The target is a putative NUDIX family hydrolase from Verrucomicrobiota: MKHRISAGAFVLDQDRILLVRHKKEGSYDFWVAPGGGVIGTESLLQAAKREVKEETGIDVEPLRPVCMEEFYDPKTRHIKTWVLCKLEGGCLSVEADEAVQEHIVEARFFSEEEIKKERMDVYPAFIRTKIWEDLAFSQQNIEHIGIHEAKYF

The starting design is a 64-residue minibinder: MRTFKEIFKEKVQNEGLDRDEALQAGREILEEMRGEFENEEEYQLVKDYFFTDFSYLYELAKEN

Here is the predicted structure of the unmutated complex.
Amino acid sequence: MKHRISAGAFVLDQDRILLVRHKKEGSYDFWVAPGGGVIGTESLLQAAKREVKEETGIDVEPLRPVCMEEFYDPKTRHIKTWVLCKLEGGCLSVEADEAVQEHIVEARFFSEEEIKKERMDVYPAFIRTKIWEDLAFSQQNIEHIGIHEAKYF
Amino acid sequence: MRTFKEIFKEKVQNEGLDRDEALQAGREILEEMRGEFENEEEYQLVKDYFFTDFSYLYELAKEN
């Protein structure tokens, strides 16, 4: 069985989190939190930091995992860890080759209220409802979101 | 019954889909398969994964 290990980032600034917009005219238009696969020997926290920089130009301090998504299909176990990150610097830019290749056309910080009102799809979907308590600095638990088998994926 | 990954790979390869076409096709395939997943929570989890790790899934679908 193959294992896919990835990290996503919830980049926090003034009670807002960073989302990137993937858009292709006539095809799709949605927001997603930055992230991607772990490379080489880097940690999950390092992967979250790297992906944010590659996709958005932003420098962050990764603080802690806040939730893990885990499931498997017949060929692969999928593990994605979402990492709370603190904004440290940099300027928002989607001009890097990695962002352009993925059709990332915009990066923006959203409040919880803005996400709840957003009519376009936002991924992961659970950020509309429950993750905001887990982003509080006082929270110490890591939520595990998992199913034992997604047989038809 | 075939899995999403099997259906997606076949469509990407047989139709020669580029990345944008594949993203749209995969979204449509997942929606059509919604009732094949055990429950809504499983559907939303795999849908979140599709959109948050799409580049990997597209490269995987192109492999022979």

The site spans target strands bearing Tyr28, Phe30, Phe71, His78 and Lys80, a loop around Tyr123, a helix containing Glu102, and the terminal Tyr152 and Phe153. The binder's third helix lies across the strands, its second passes Tyr28, and its N-terminus meets the target's tail.

All structures and binding outcomes here are computational estimates, and none has been measured. Each step is compared with the baseline, the best design so far.

Q: Does D20P+D48N+S55K strengthen binding to the target?

A: Yes, predicted binding is stronger, and this becomes the baseline. In helix 2, Pro20 gives up aspartate's polar bonds but rests against target Lys24, Tyr28 and His103. In helix 3, Asn48 removes a negative charge near target Glu69, while Lys55 forms salt bridges to target Glu51, Glu55 and Glu102. Packing or charge matching may help, but no substitution can be credited alone.

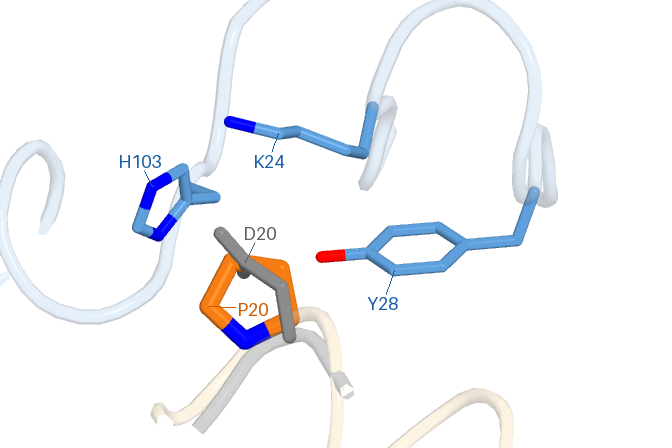
D20P is shown with the old side chain gray, the new one orange, and target Lys24, Tyr28 and His103 blue. Each close-up shows one of several predicted models, with close polar atoms joined by dashes; some don't hold up in repeat predictions, and the text doesn't count them.

Q: Does F51H leave the binder binding better or worse than the baseline?

A: Better, by prediction, so His51 is carried forward. Both rings sit against target Phe30 and Tyr123, and binder Arg27 now reaches target Tyr28 and Phe30. A smaller, more polar ring may suit this helix 3 position, though the contacts do not settle why.

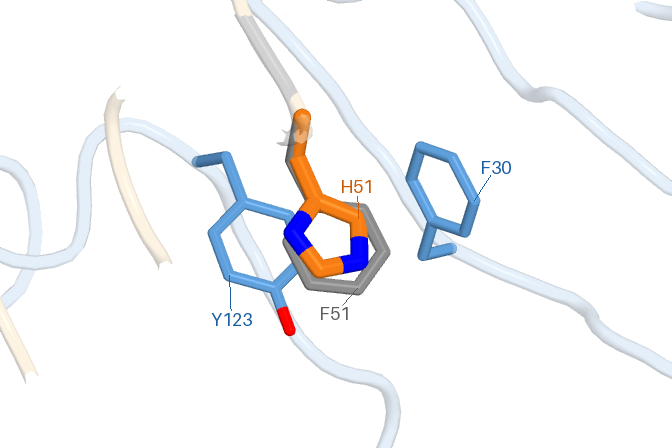
F51H is shown beside target Phe30 and Tyr123.

Q: If we introduce K5Y+Q24E+H51M, should we expect an improvement?

A: No, expect a large decline. In helix 1, Tyr5 still touches target Phe153 but loses lysine's backbone hydrogen bond to it, along with the salt bridge to target Asp73 and the hydrogen bond to His78. Binder Glu24 keeps a bond to target Ser27, and Met51 keeps histidine's partners. Losing the Lys5 network is a plausible cause, although it is not isolated.

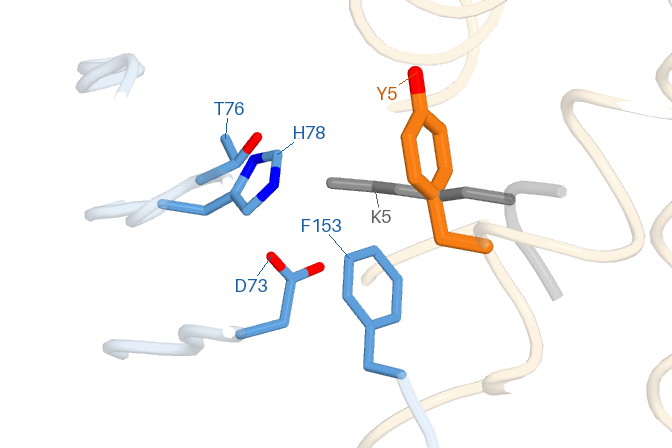
K5Y is shown with target Asp73, Thr76, His78 and Phe153.

Q: True or false: R27W+K55Q+L57T would boost affinity for the target.

A: False; predicted affinity falls sharply. In the baseline, Arg27 lies against target Tyr28 and Phe30, Lys55 pairs with target glutamates, and Leu57 grazes target Phe153. The substitutions remove two positive charges and add a bulky ring, but the variant cannot be placed reliably, so its contacts offer no explanation.

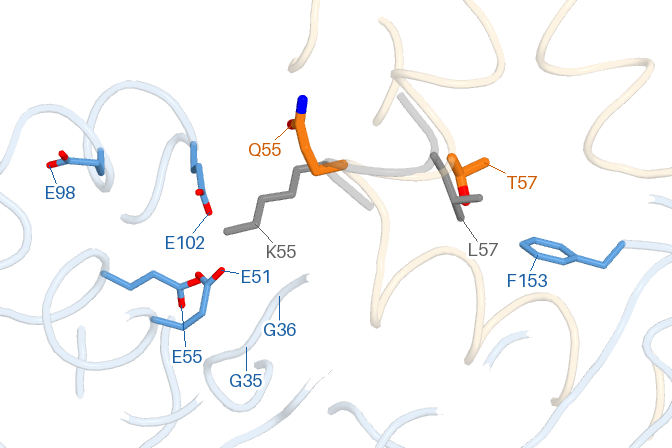
K55Q and L57T are shown with target Glu51, Glu55, Glu98, Glu102 and Phe153.

Q: My colleague thinks K5F+H51V+T52F binds more poorly than the baseline. Is that so?

A: Yes, modelled binding is much poorer. Phe5 loses lysine's polar bonds and only brushes target Phe153. In helix 3, Phe52 still meets target Lys80 and Trp82, but loses Val32, Tyr123, Pro124 and the backbone hydrogen bond to Lys80. Binder Val51 retains its neighbours. The lost bonds at position 5 and the extra bulk at 52 could both contribute.

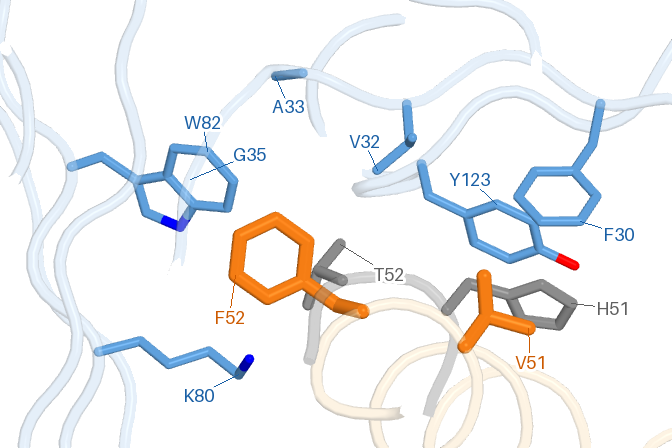
T52F and H51V are shown with target Phe30, Val32, Lys80, Trp82 and Tyr123.

Q: Briefly, what does F37Y+Y49F+D53T do to binding?

A: It severely impairs predicted binding, and no dependable pose emerges. The baseline's loop residue Phe37 touches target Tyr152 and Phe153, its Tyr49 hydrogen-bonds to target His78, and its Asp53 pairs with target Arg4. The variant lacks the hydroxyl and charge behind those two bonds, which may matter, but the blame cannot be apportioned.

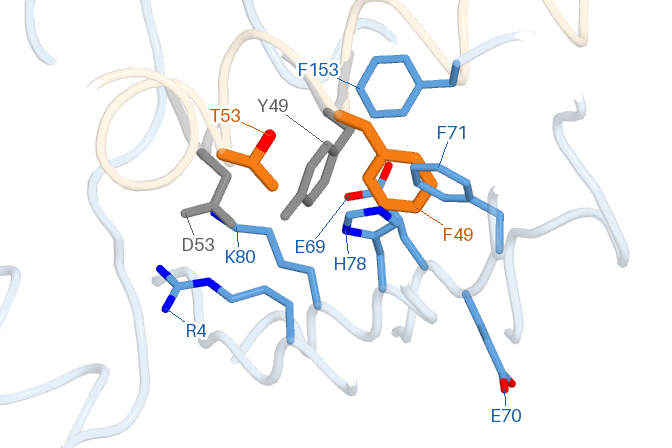
Y49F and D53T are laid onto the earlier design's pose, near target Arg4, Phe71, His78 and Lys80.

Q: Does K5I+N48T+Y49W strengthen binding?

A: No, computed binding gets weaker. Ile5 keeps only its packing against target Phe153. Trp49 still lies against target Phe71, His78 and Phe153, but without tyrosine's hydrogen bond to His78. Binder Thr48 preserves asparagine's contacts. Target His78 thus loses two bonding partners, suggesting that hydrophobic contact alone is a poor replacement here.

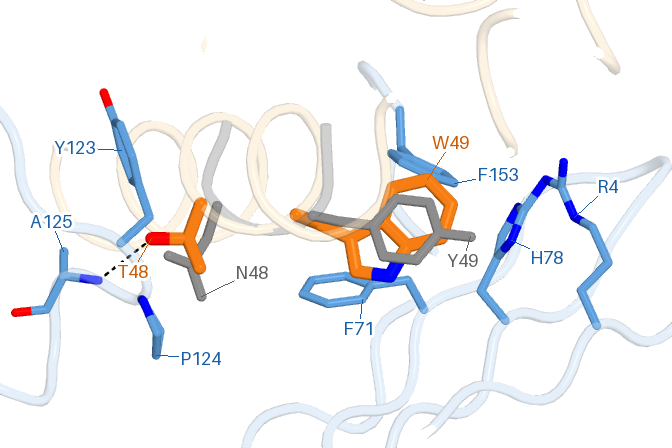
Y49W and N48T are shown with target Phe71, His78, Pro124, Ala125 and Phe153.

Q: Is binding better or worse with Q24K?

A: Neither; predicted binding is about equal, and the baseline stays. In helix 2, lysine still touches target Ser27 but drops glutamine's hydrogen bond to it, so that bond appears to contribute little.

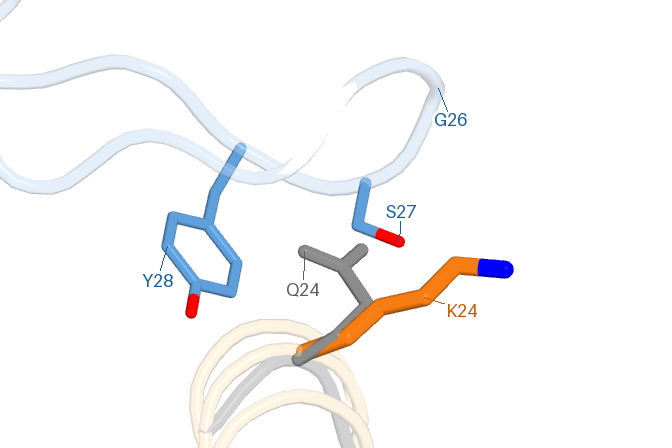
Q24K is shown beside target Gly26, Ser27 and Tyr28.

Q: Should we expect E42D to improve the binder?

A: No, expect no meaningful change, so Glu42 remains. Early in helix 3, the shorter acid leaves target Ile147 and Ala150 and hydrogen-bonds to His148. One set of contacts may simply offset the other.

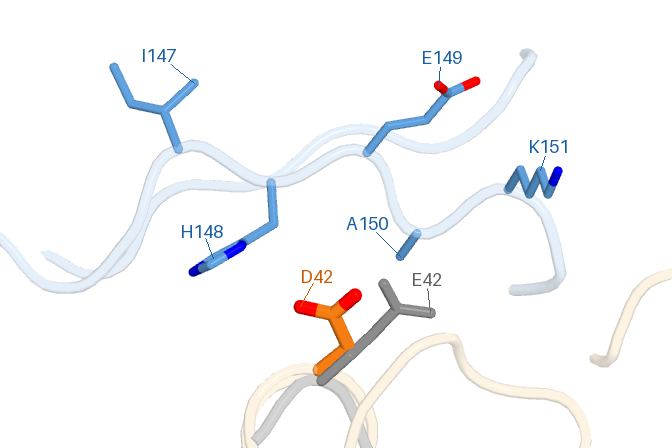
E42D is shown with target Ile147, His148 and Ala150.

Q: True or false: N48L+H51N+D53N would raise affinity.

A: False; computed affinity drops steeply, and the variant's placement is uncertain. In the baseline, Asn48 bonds to the backbone of target Ala125, His51 meets target Phe30 and Tyr123, and Asp53 pairs with target Arg4. Leucine's side chain cannot hydrogen-bond, and asparagine offers neither a ring nor a charge, so any of these helix 3 changes might contribute.

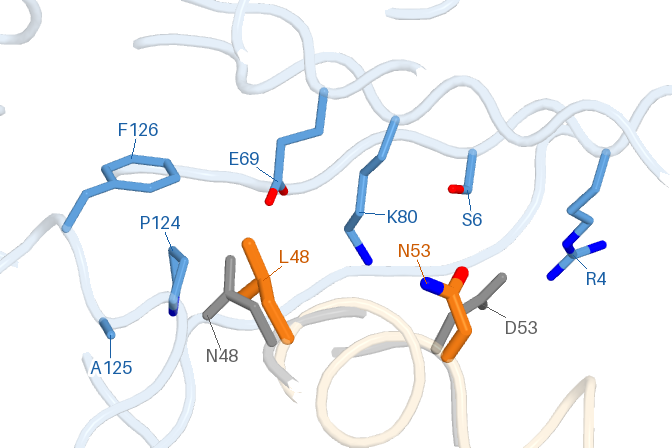
N48L and D53N are laid onto the earlier design's pose, near target Arg4, Glu69, Pro124 and Ala125.

Q: A colleague suspects that R19Y binds more poorly than the baseline. Do you agree?

A: No, it is predicted to bind more strongly, and it becomes the baseline. Arg19, in helix 2, only skims target Gln101 and Glu102, whereas Tyr19 settles against target Glu102 and His103. The broad ring probably fits this surface better. Binder Lys55 loses its salt bridges to target Glu51, Glu55 and Glu102, so these seem dispensable here.

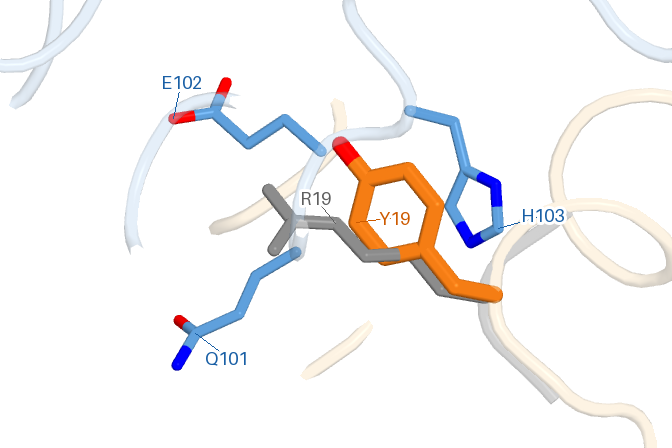
R19Y is shown beside target Gln101, Glu102 and His103.

Q: In brief, how does V46M+N48E+H51F affect binding?

A: It greatly impairs modelled binding. Met46 adds target Ala150 to valine's partners, Phe71 and Phe153. Glu48 brings a negative charge near target Glu69, and Phe51 undoes an earlier gain. Binder Phe4 also loses a backbone bond to target Phe153, and binder Phe37 loses contact with it. Crowding, repulsion and the reversal are all possible causes.

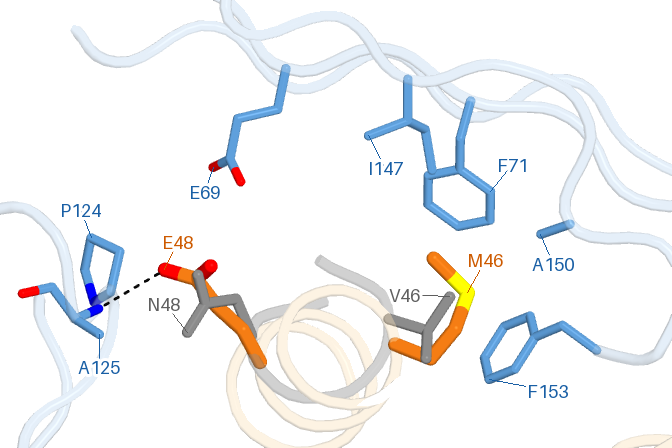
N48E and V46M are shown with target Glu69, Phe71, Ala125, Ala150 and Phe153.

Q: Does M1H strengthen binding to the target?

A: No, predicted binding stays about the same, and Met1 is kept. Either side chain lies against target Tyr152, suggesting that the binder's first position has some latitude.

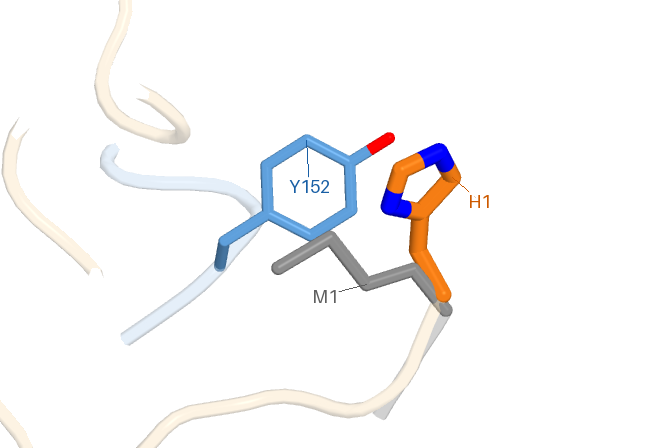
M1H is shown beside target Tyr152.

Q: Does E36L leave binding better or worse?

A: Neither; the two look about equal in the prediction, so the baseline stands. At the end of helix 2, leucine makes fuller contact with target Tyr152 than glutamate does, yet the added hydrophobic contact brings no evident benefit.

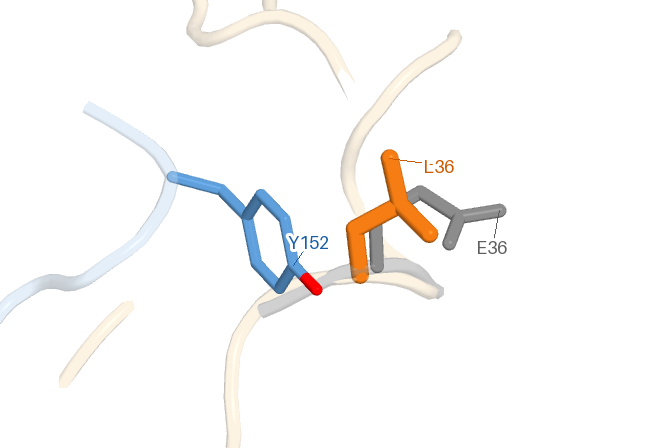
E36L is shown next to target Tyr152.

Q: If we introduce L45F, should the binder improve?

A: No, expect little change, and Leu45 stays. In helix 3, the ring keeps target Glu69, Phe71 and Ile147 as neighbours and trades Gly146 for Ile145. Binder Asp53 gains bonds to target Ser6 and Lys80, while binder Arg27, Val46 and Thr52 lose some packing. Gains and losses may cancel.

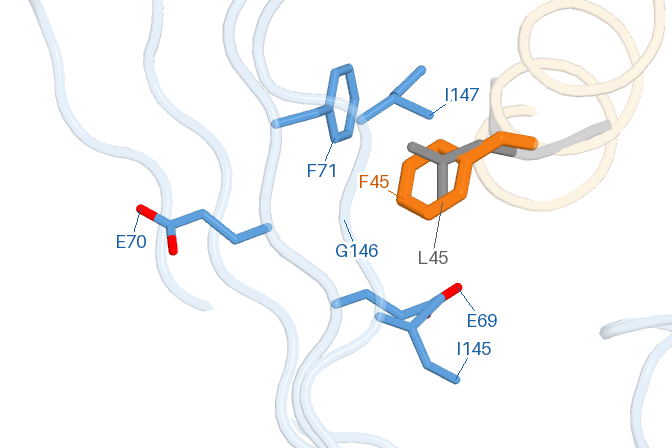
L45F is shown with target Glu69, Phe71, Ile145, Gly146 and Ile147.

Q: True or false: T52Y would boost affinity.

A: False; predicted affinity goes down. Tyr52 gains a hydrogen bond to target Glu69 and still touches Lys80 and Trp82, but loses target Val32, Tyr123 and the backbone bond to Lys80. Phenylalanine shows similar losses here, and this single substitution supports the inference that compact threonine fits better than a large ring.

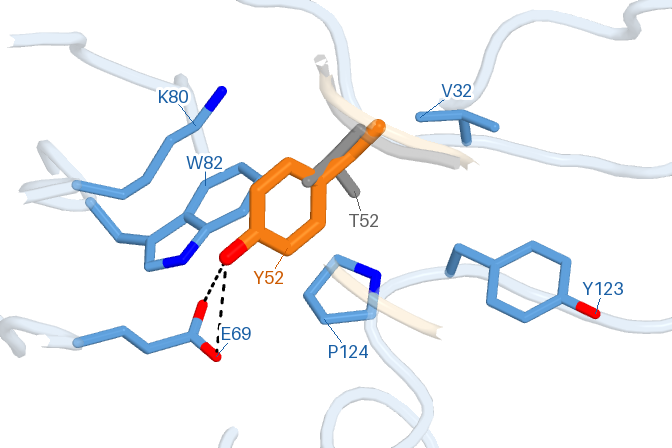
T52Y is shown with target Val32, Glu69, Lys80, Trp82 and Tyr123.

Q: My colleague believes N48D binds more poorly than the baseline. What is your view?

A: No, computed binding is comparable, and Asn48 is retained. Aspartate sits near the like charge of target Glu69, but keeps the contact with target Pro124 and the bond to the Ala125 backbone. This reversal suggests that the first step's gain owes more to Pro20, Lys55 or both than to removing this charge.

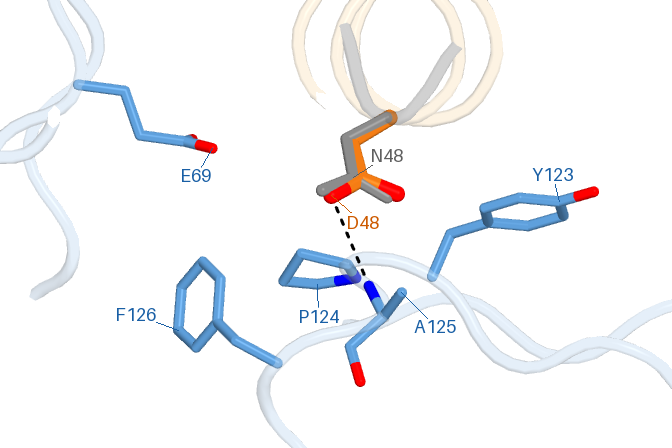
N48D is shown with target Glu69, Pro124 and Ala125.

Q: Briefly, what does K47F do to binding?

A: It has no appreciable predicted effect, so Lys47 stays. Both side chains reach from helix 3 to target Tyr123, and lysine's long carbon chain may already supply what packing is useful there.

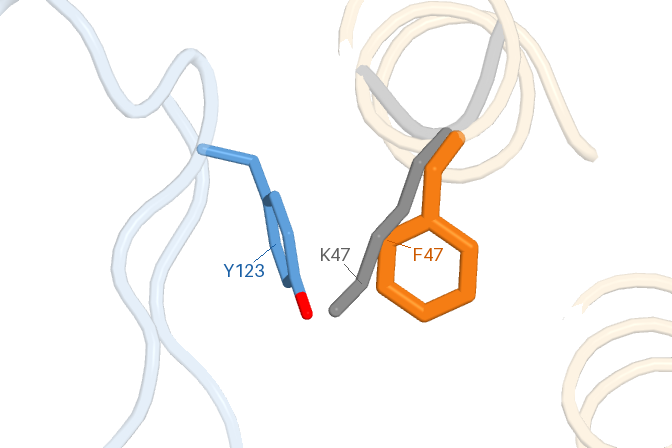
K47F is shown beside target Tyr123.

The best design overall carries R19Y+D20P+D48N+F51H+S55K, has a confidently modelled interface, and is predicted to bind far better than the start: MRTFKEIFKEKVQNEGLDYPEALQAGREILEEMRGEFENEEEYQLVKNYFHTDFKYLYELAKEN

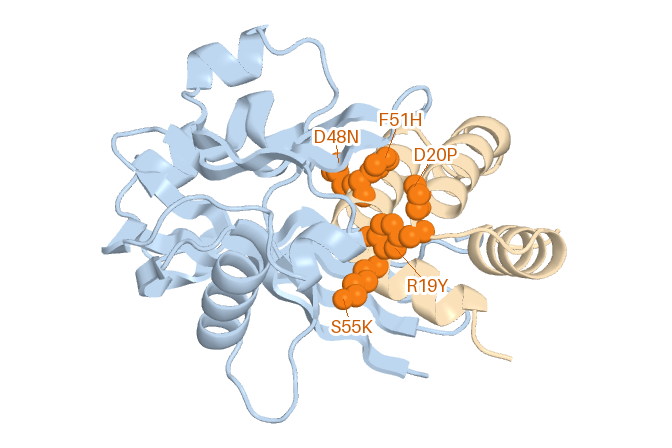
The whole final complex is shown with the target pale blue, the binder pale orange, and side chains that differ from the start as orange spheres.

The predictions favor a binder that holds the target's tail and lays helix 3 across its strands. Binder Phe4 and Lys5 make backbone bonds to the tail, and lysine also reaches target Asp73 and His78. In helix 3, they favor histidine over phenylalanine at 51 and compact threonine over tyrosine at 52. Tyr49's hydroxyl, Asp53's charge, a small Val46 and a short hydrogen-bonding residue at 48 also look worth keeping, although, as with Lys5, the evidence against replacing them comes from combined substitutions.

In helix 2, the predictions favor tyrosine at 19, against target Glu102 and His103. Binder Pro20 and, in helix 3, Lys55 belong to a favorable combination whose individual contributions are unresolved. Binder positions 1, 24, 36, 42, 45 and 47 each tolerate the single substitution tried, without gain. The predictions argue against large rings at 52, and against combinations that trade the polar bonds of positions 5, 49 and 53 for side chains that fail to keep them.